Researcher: The surface this nanobody covers is a patch of helices and adjoining loops on a DUF1878 domain-containing protein from Anaerobacillus.

The target sequence is: METNEEKILKLEFYQELLLSVTNTAYPFYSLIINNKLSKKEVEEIFYLCKHLNNEYEKQKEEGFVTFFPLLTHFVGMLNYKLDPFQTLGALHDQGIYRDLTNELIKASKQT

The starting binder, our first baseline, is: DVQLQASGGGSVQAGGSLRLSCVASQNIFSLVSMGWYRQVPGSQRERVALIFKDLTFYAGSVEGRFTISRDNAKNSIYLQMNNLKPEDSAVYYCRAYLDRGYWGQGTQVTVSS

The predicted pose of the binder on its target:
Amino acid sequence: METNEEKILKLEFYQELLLSVTNTAYPFYSLIINNKLSKKEVEEIFYLCKHLNNEYEKQKEEGFVTFFPLLTHFVGMLNYKLDPFQTLGALHDQGIYRDLTNELIKASKQT
Amino acid sequence: DVQLQASGGGSVQAGGSLRLSCVASQNIFSLVSMGWYRQVPGSQRERVALIFKDLTFYAGSVEGRFTISRDNAKNSIYLQMNNLKPEDSAVYYCRAYLDRGYWGQGTQVTVSS
């Protein structure tokens, strides 16, 4: 019978193997693992992104072409364990809210 | 590795001002971002201010009272804290990001009412 300690050690080994094969393809998931975010913390990040994406779509429909206030909101609300600008790049490269993150990256470069 | 040295903490009466300094061991032009964080015992660290290129960002609780700045010639960032309140009391840390996050040692800020 496998003990809980043995299960934990096995899961940690699987985590190491998965990181080695996914690091460049899944840069946001790599940030989560490397910075030891909990499931709840990750859910809060996705909630933040969903909220900002809803605002982005509304503003885009209203004719907005720049989105600096959304960038300010993202930086202010993002979990402290993650660097906001590294995270924007990782989300974009992994295709998570790609249009939103692309516009926030553009906003970070124009000023 | 980036080494960071924070200083400038101390005790001050409510309404007072302090200026924190953080000196980096390397040219801060090569860094992605730098910032100030604070922590009260029993709580998680809070991002207080961040500088990225020419952009500055602040927590809502300090907006209008705190100013982050940098001096590239001195490899330093600063946090000017004005109109301090008792709730600003915390250990303040500077952080730099390059390939990962690097933390300085904390400097205590104590604001008495």

Modeller: Every structure and binding outcome here comes from computation rather than experiment. Numbering is sequential along each chain, with no antibody scheme.

The binder's CDR2 residues Leu50, Phe52, Leu55 and Phe57 cover a largely hydrophobic target face that includes Phe68, Leu71, Val75, Pro84 and Phe85. Binder Ser33 and Tyr97 meet its polar edge at target Asp83 and Gln86. In the framework, Gln44 and Arg45 lie against target Tyr80, and Arg47 hydrogen-bonds to the nearby target backbone.

Researcher: Would Ser33→Tyr/Phe52→Tyr be worth keeping?

Modeller: No, predicted binding declines sharply. In the baseline, Ser33 in CDR1 hydrogen-bonds to target Asp83, and binder Phe52 rests against target Phe85 and Ser108. The mutant cannot be placed reliably. A bulky ring at 33 may crowd the interface, or a hydroxyl at 52 may be costly to bury.

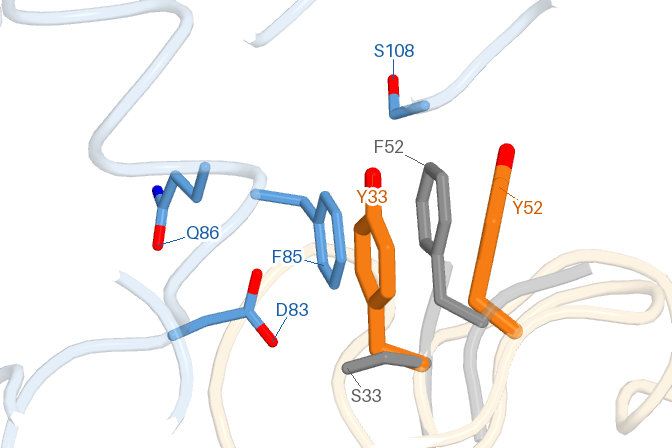
Ser33→Tyr/Phe52→Tyr on the baseline pose near target Asp83, Phe85 and Ser108, with old side chains gray, new ones orange and target residues blue. Dashes in these pictures mark polar contacts in a single prediction; the text counts only contacts that most of the models share.

Researcher: Does Lys53→Met/Tyr97→Arg disrupt association with the target?

Modeller: Yes, modelled association is severely disrupted. Lys53 in CDR2 only grazes target Ser108 and Lys109, whereas Tyr97 in CDR3 lies against target Asp83 and Gln86, hydrogen-bonding to the latter. Arginine might seem a natural partner for that aspartate, but no dependable pose emerges to support the pairing.

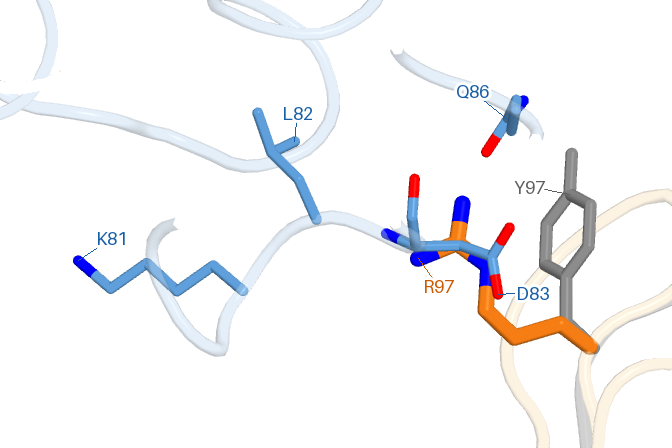
Tyr97→Arg on the baseline pose, with target Lys81, Leu82, Asp83 and Gln86.

Researcher: Does Phe52→Leu/Phe57→Tyr compromise recognition?

Modeller: Yes, predicted recognition is compromised. Both binder phenylalanines touch target Phe85, and Phe57 also reaches target Phe68, Leu71, Thr72 and Val75. The mutant's placement is uncertain, but removing one ring and making the other more polar plausibly suits this greasy surface less well.

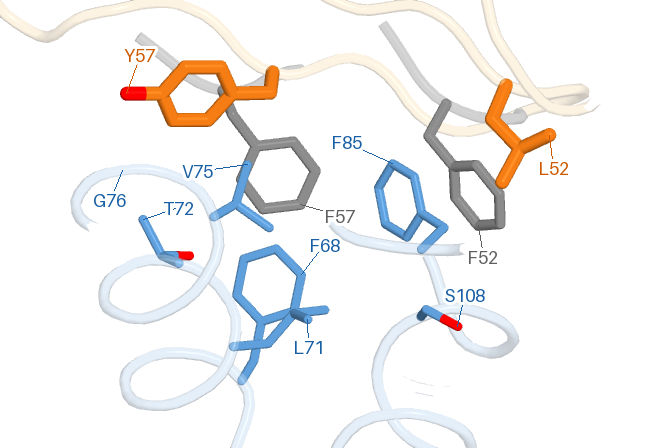
Phe52→Leu/Phe57→Tyr with target Phe68, Leu71, Val75, Phe85 and Ser108.

Researcher: What does Phe57→Ser do to the interaction?

Modeller: It greatly loosens the predicted interaction, leaving no trustworthy pose. Small, polar serine probably cannot cover the hydrophobic stretch from target Phe68 to Phe85 that the ring shields from water.

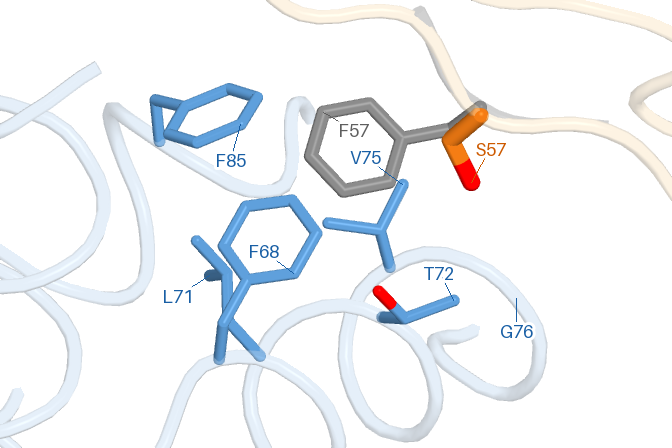
Phe57→Ser on the baseline pose, with target Phe68, Leu71, Thr72, Val75 and Phe85.

Researcher: If Val32→Thr/Phe57→Tyr were adopted, would it be worth keeping?

Modeller: No, computed binding falls steeply, and the binder's position is unresolved. Val32 in CDR1 has no stable target contact, while binder Phe57 sits on the hydrophobic face. Both mutants carrying Tyr57 lose, which suggests its hydroxyl is unwelcome, though neither isolates it.

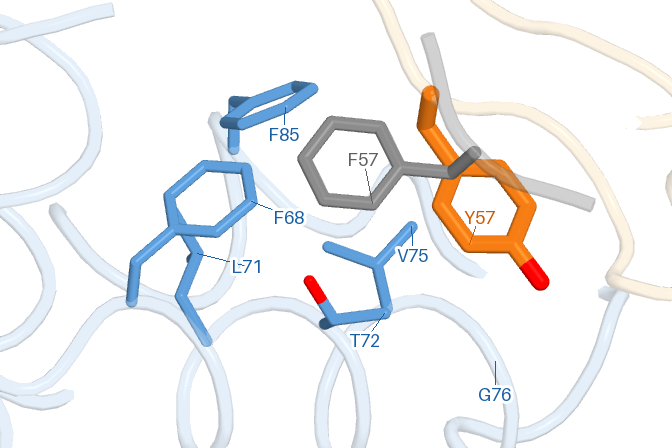
Phe57→Tyr with target Phe68, Leu71, Thr72, Val75 and Phe85.

Researcher: Does Leu55→Ile/Ala59→Leu disrupt association?

Modeller: No, predicted association is strongly promoted, and this becomes the baseline. In CDR2, Ala59 has no lasting contact, but Leu59 reaches the ring of target Tyr80. Binder Leu55 touches target Phe68, Ser108 and Thr111, whereas Ile55 keeps only Phe68.

The binder also shifts. Its Val32 and Ser33 now meet target Phe85, its Tyr37 replaces Ser33 as a hydrogen-bond partner for target Asp83, and its Gln44 and Arg45 leave target Tyr80. Leucine against an aromatic ring is an appealing explanation, but either mutation could contribute.

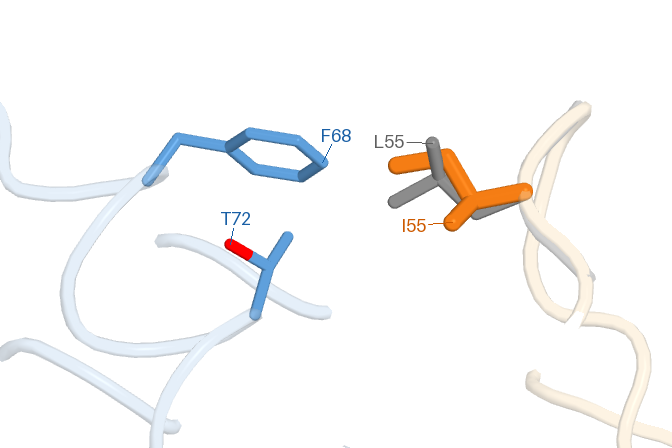
Leu55→Ile with target Phe68 and Thr72, the old binder overlaid on the new pose.

Researcher: Does Thr56→Ser compromise recognition?

Modeller: Yes, badly, according to the prediction. Thr56 in CDR2 makes no consistent target contact and the mutant has no reliable pose, so contacts do not explain this. Threonine's branched side chain may help hold its neighbours in shape.

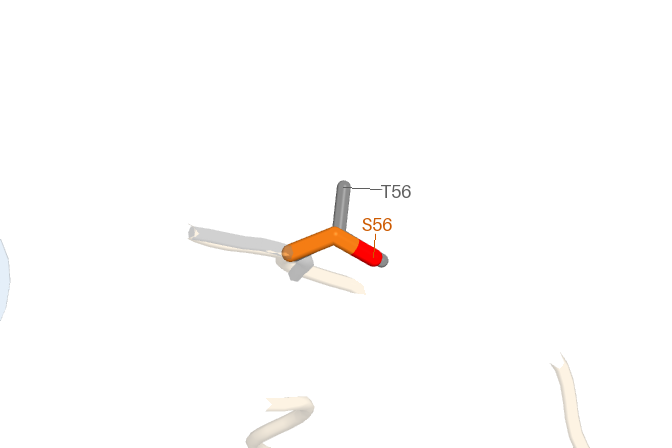
Thr56→Ser on the baseline pose, with no target residue close enough to draw.

Researcher: Say what Tyr97→Phe does to the interaction.

Modeller: It loosens the modelled interaction drastically. In this baseline, binder Tyr97 leans on target Phe85 and Gln86. Phenylalanine lacks only the hydroxyl, yet the binder no longer settles convincingly. That polar tip may help seat the ring at the edge of the hydrophobic face.

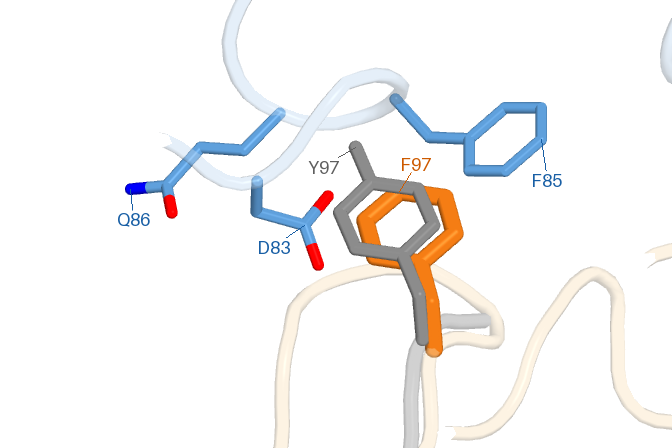
Tyr97→Phe on the baseline pose, with target Asp83, Phe85 and Gln86.

Researcher: Is Tyr58→Trp worth keeping?

Modeller: No, predicted binding declines greatly. This CDR2 position hydrogen-bonds to target Tyr80 through its backbone with either side chain, and binder Leu50 even gains contact with target Phe85. The contacts leave the loss unexplained.

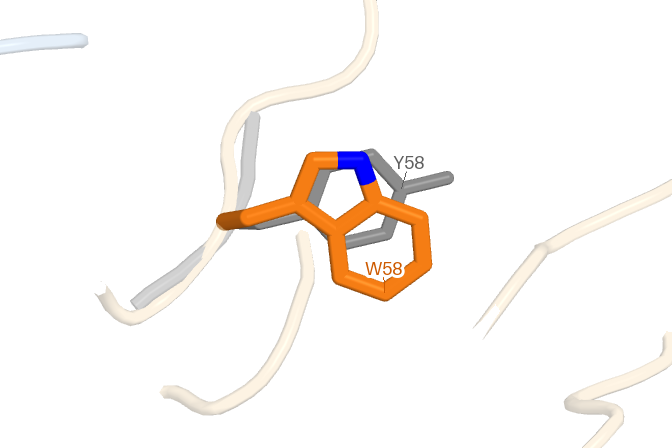
Tyr58→Trp, with no target residue within drawing range.

Researcher: Does Leu98→Asp disrupt association?

Modeller: No, computed association is promoted, and Asp98 joins the baseline. Neither residue at this CDR3 position holds a contact with the target. Replacing an exposed hydrophobic group with a charge may suit the loop, but that is conjecture.

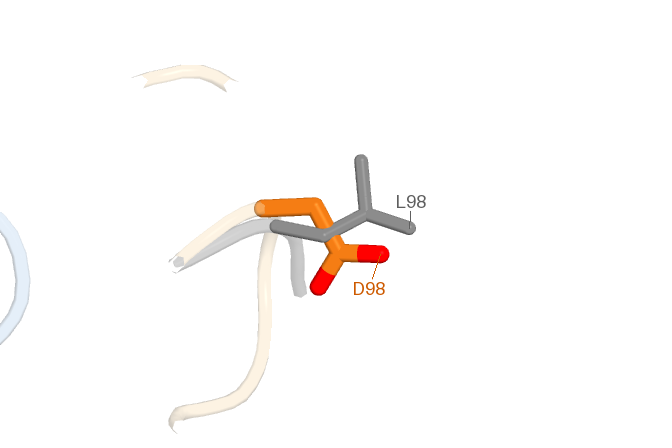
Leu98→Asp, with no target residue near enough to show.

Researcher: Does Leu59→Ala/Tyr97→Glu compromise recognition?

Modeller: Yes, predicted recognition suffers heavily. Binder Ala59 falls short of target Tyr80, while Glu97 leaves target Phe85 and Gln86 and puts its negative charge beside target Asp83. The pose moves, restoring binder Ser33's bond to Asp83 but separating binder Val32 from Phe85 and breaking binder Arg47's backbone bond to Tyr80. Lost packing and charge repulsion could both contribute.

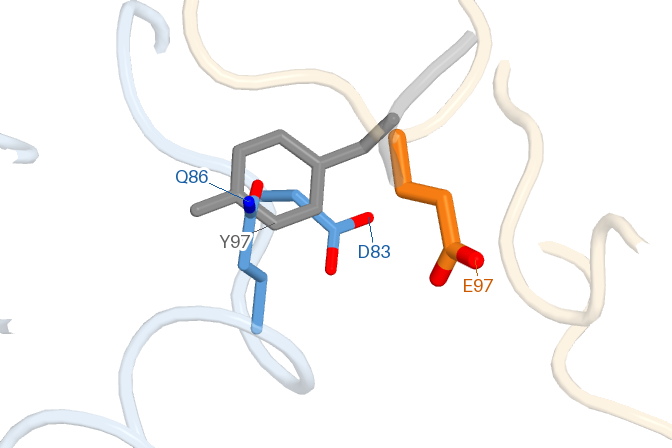
Tyr97→Glu with target Asp83 and Gln86, the old binder overlaid on the new pose.

Researcher: With Asp98 in the binder, what does Tyr97→Phe do?

Modeller: It again loosens the predicted interaction greatly. The ring trades target Phe85 and Gln86 for Asp83. As the binder shifts, its Val32 and Ser33 leave target Phe85, and its Gln44 and Arg45 return to target Tyr80. This resembles the starting arrangement, suggesting that the hydroxyl helps maintain the newer one.

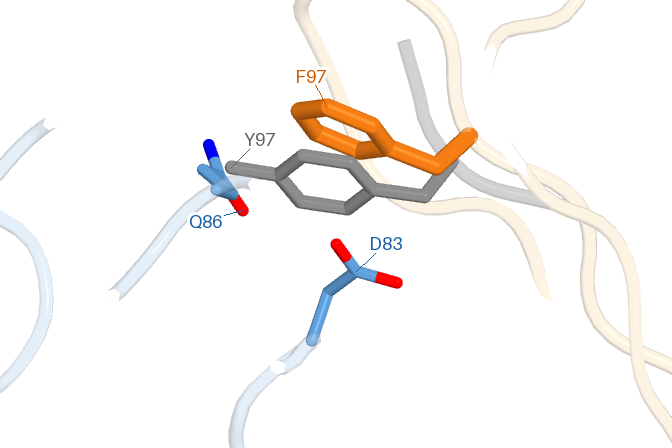
Tyr97→Phe with target Asp83 and Gln86, the old binder overlaid on the new pose.

Researcher: Would Ser33→Val/Leu59→Val be worth adopting?

Modeller: No, modelled binding drops sharply, with no credible placement. In the baseline, binder Ser33 touches target Phe85 and binder Leu59 touches target Tyr80. Valine may be too bulky at the first position, too short at the second, or both.

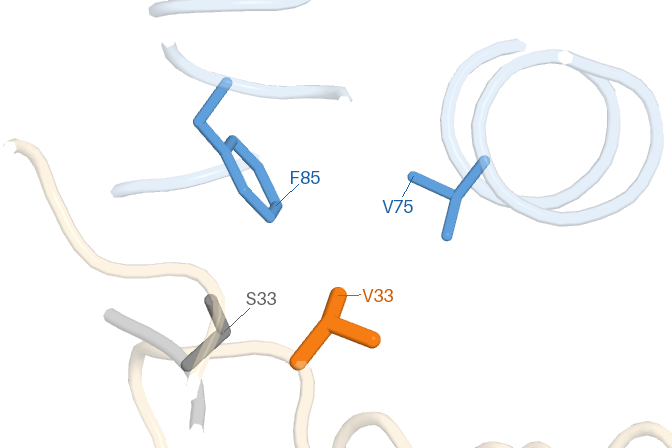
Ser33→Val with target Val75 and Phe85.

Researcher: Does Ile55→Trp disrupt association?

Modeller: Yes, predicted association weakens. Isoleucine sits against target Phe68, but tryptophan meets target Thr72 instead, and binder Lys53 loses its contact with Phe68 too. The large indole probably cannot fit where a compact aliphatic side chain does.

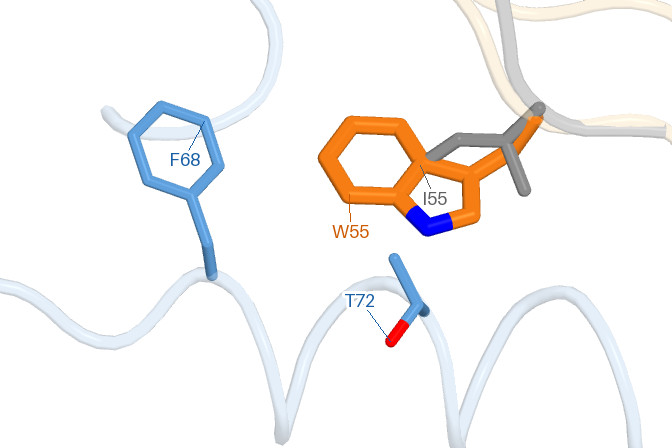
Ile55→Trp with target Phe68 and Thr72.

Researcher: Does Phe57→Ile/Tyr97→Met compromise recognition?

Modeller: Yes, computed recognition is severely compromised. In the baseline, Phe57 lies over target Thr72, Val75 and Gly76, and Tyr97 against target Phe85 and Gln86. The mutant's pose is uncertain. Glycine leaves a flat spot on a helix, which a ring may cover better than isoleucine, but losing the tyrosine could equally be responsible.

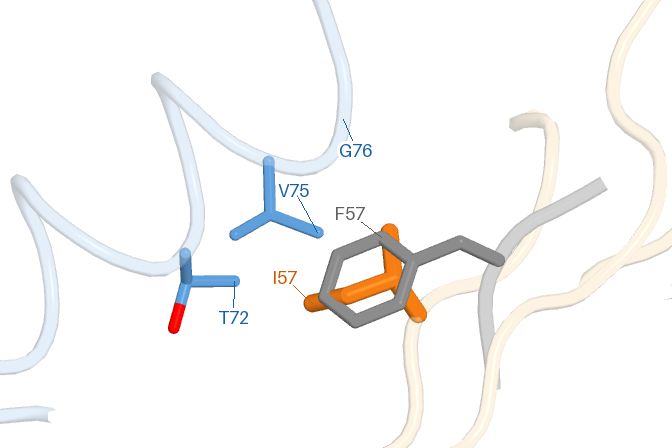
Phe57→Ile with target Thr72, Val75 and Gly76.

Researcher: Say what Val32→Ile/Leu59→Met does to the interaction.

Modeller: It tightens the predicted interaction, and both mutations enter the baseline. Binder Ile32 keeps valine's contact with target Phe85 and extends to target Lys109. Met59, like leucine, rests on target Tyr80. That tyrosine gains contact with binder Glu46, and its hydrogen bond to the binder's backbone moves from Tyr58 to Gly60. Slightly longer hydrophobic side chains may fit more snugly, though their effects cannot be separated.

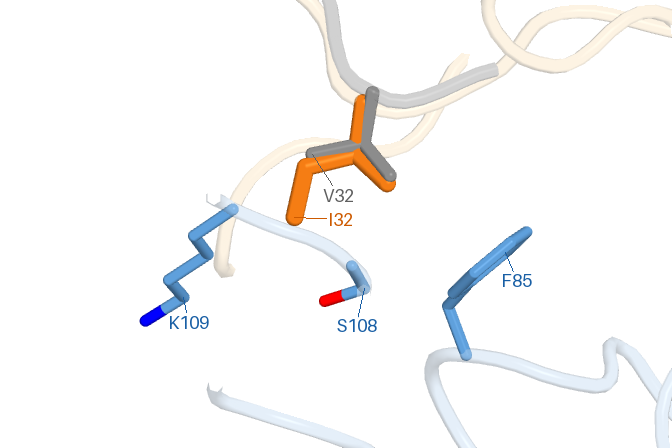
Val32→Ile with target Phe85, Ser108 and Lys109.

Researcher: Would Ser33→Arg/Tyr97→Phe be worth keeping?

Modeller: No, expected binding declines steeply. Both original binder residues touch target Phe85, and the mutant cannot be positioned with confidence. Tyr97→Phe is damaging alone in earlier baselines, so it may suffice here, and a long, charged arginine could add crowding.

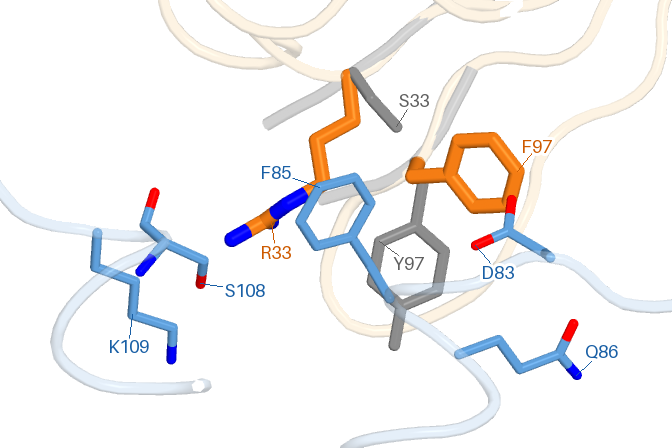
Ser33→Arg/Tyr97→Phe on the baseline pose, with target Asp83, Phe85, Gln86 and Lys109.

Researcher: Does Ser30→Thr/Tyr97→Ile disrupt association?

Modeller: Yes, modelled association weakens. Position 30 in CDR1 has no persistent target contact either way. Binder Ile97 exchanges target Phe85 and Gln86 for Asp83, and binder Arg95 stops nestling against that aspartate. This points to position 97, though the contacts do not explain why the loss is milder than with phenylalanine.

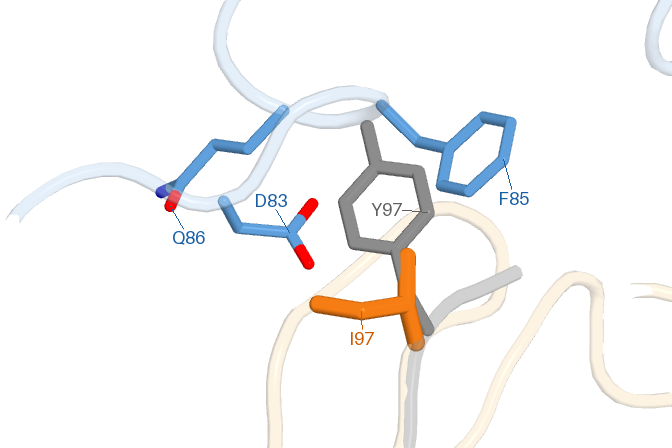
Tyr97→Ile with target Asp83, Phe85 and Gln86.

Researcher: Which design comes out best overall?

Modeller: The one carrying Val32→Ile/Leu55→Ile/Ala59→Met/Leu98→Asp. Its predicted binding is far better than the starting binder's, and its interface is modelled with confidence.

Its sequence is: DVQLQASGGGSVQAGGSLRLSCVASQNIFSLISMGWYRQVPGSQRERVALIFKDITFYMGSVEGRFTISRDNAKNSIYLQMNNLKPEDSAVYYCRAYDDRGYWGQGTQVTVSS

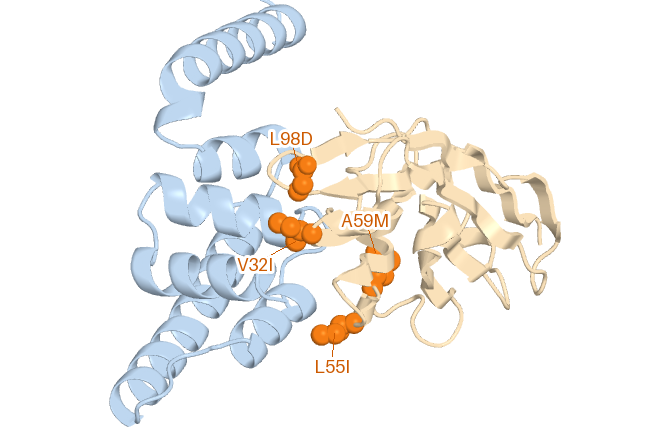
The whole final complex, with the target pale blue, the binder pale orange and side chains that differ from the start as orange spheres.

Researcher: What does this target want from a binder?

Modeller: The predictions favor hydrophobic cover for the target's aromatic residues. Binder Ile32 and Phe52 meet target Phe85, with a small Ser33 alongside, while binder Phe52 and compact Ile55 meet target Phe68. Binder Phe57 lays a nonpolar ring over target Thr72, Val75 and Gly76, and a long hydrophobic residue at binder position 59 reaches target Tyr80. The gains at 32, 55 and 59 come from paired mutations, so individual credit is uncertain.

Around that core, the favored design supplies polar partners. Its Arg47 hydrogen-bonds to the backbone of the target's Tyr80 loop, its Arg95 and Asp99 form salt bridges with target Asp83 and Lys109 respectively, and its Tyr97 sits against target Phe85 and Gln86.

The predictions disfavor replacing binder Tyr97, even with phenylalanine, putting serine at 57 or tryptophan at 55, and, less certainly, enlarging Ser33. They also favor Thr56, Tyr58 and Asp98 over the alternatives tried, so a binder side chain can matter even without a steady target contact of its own.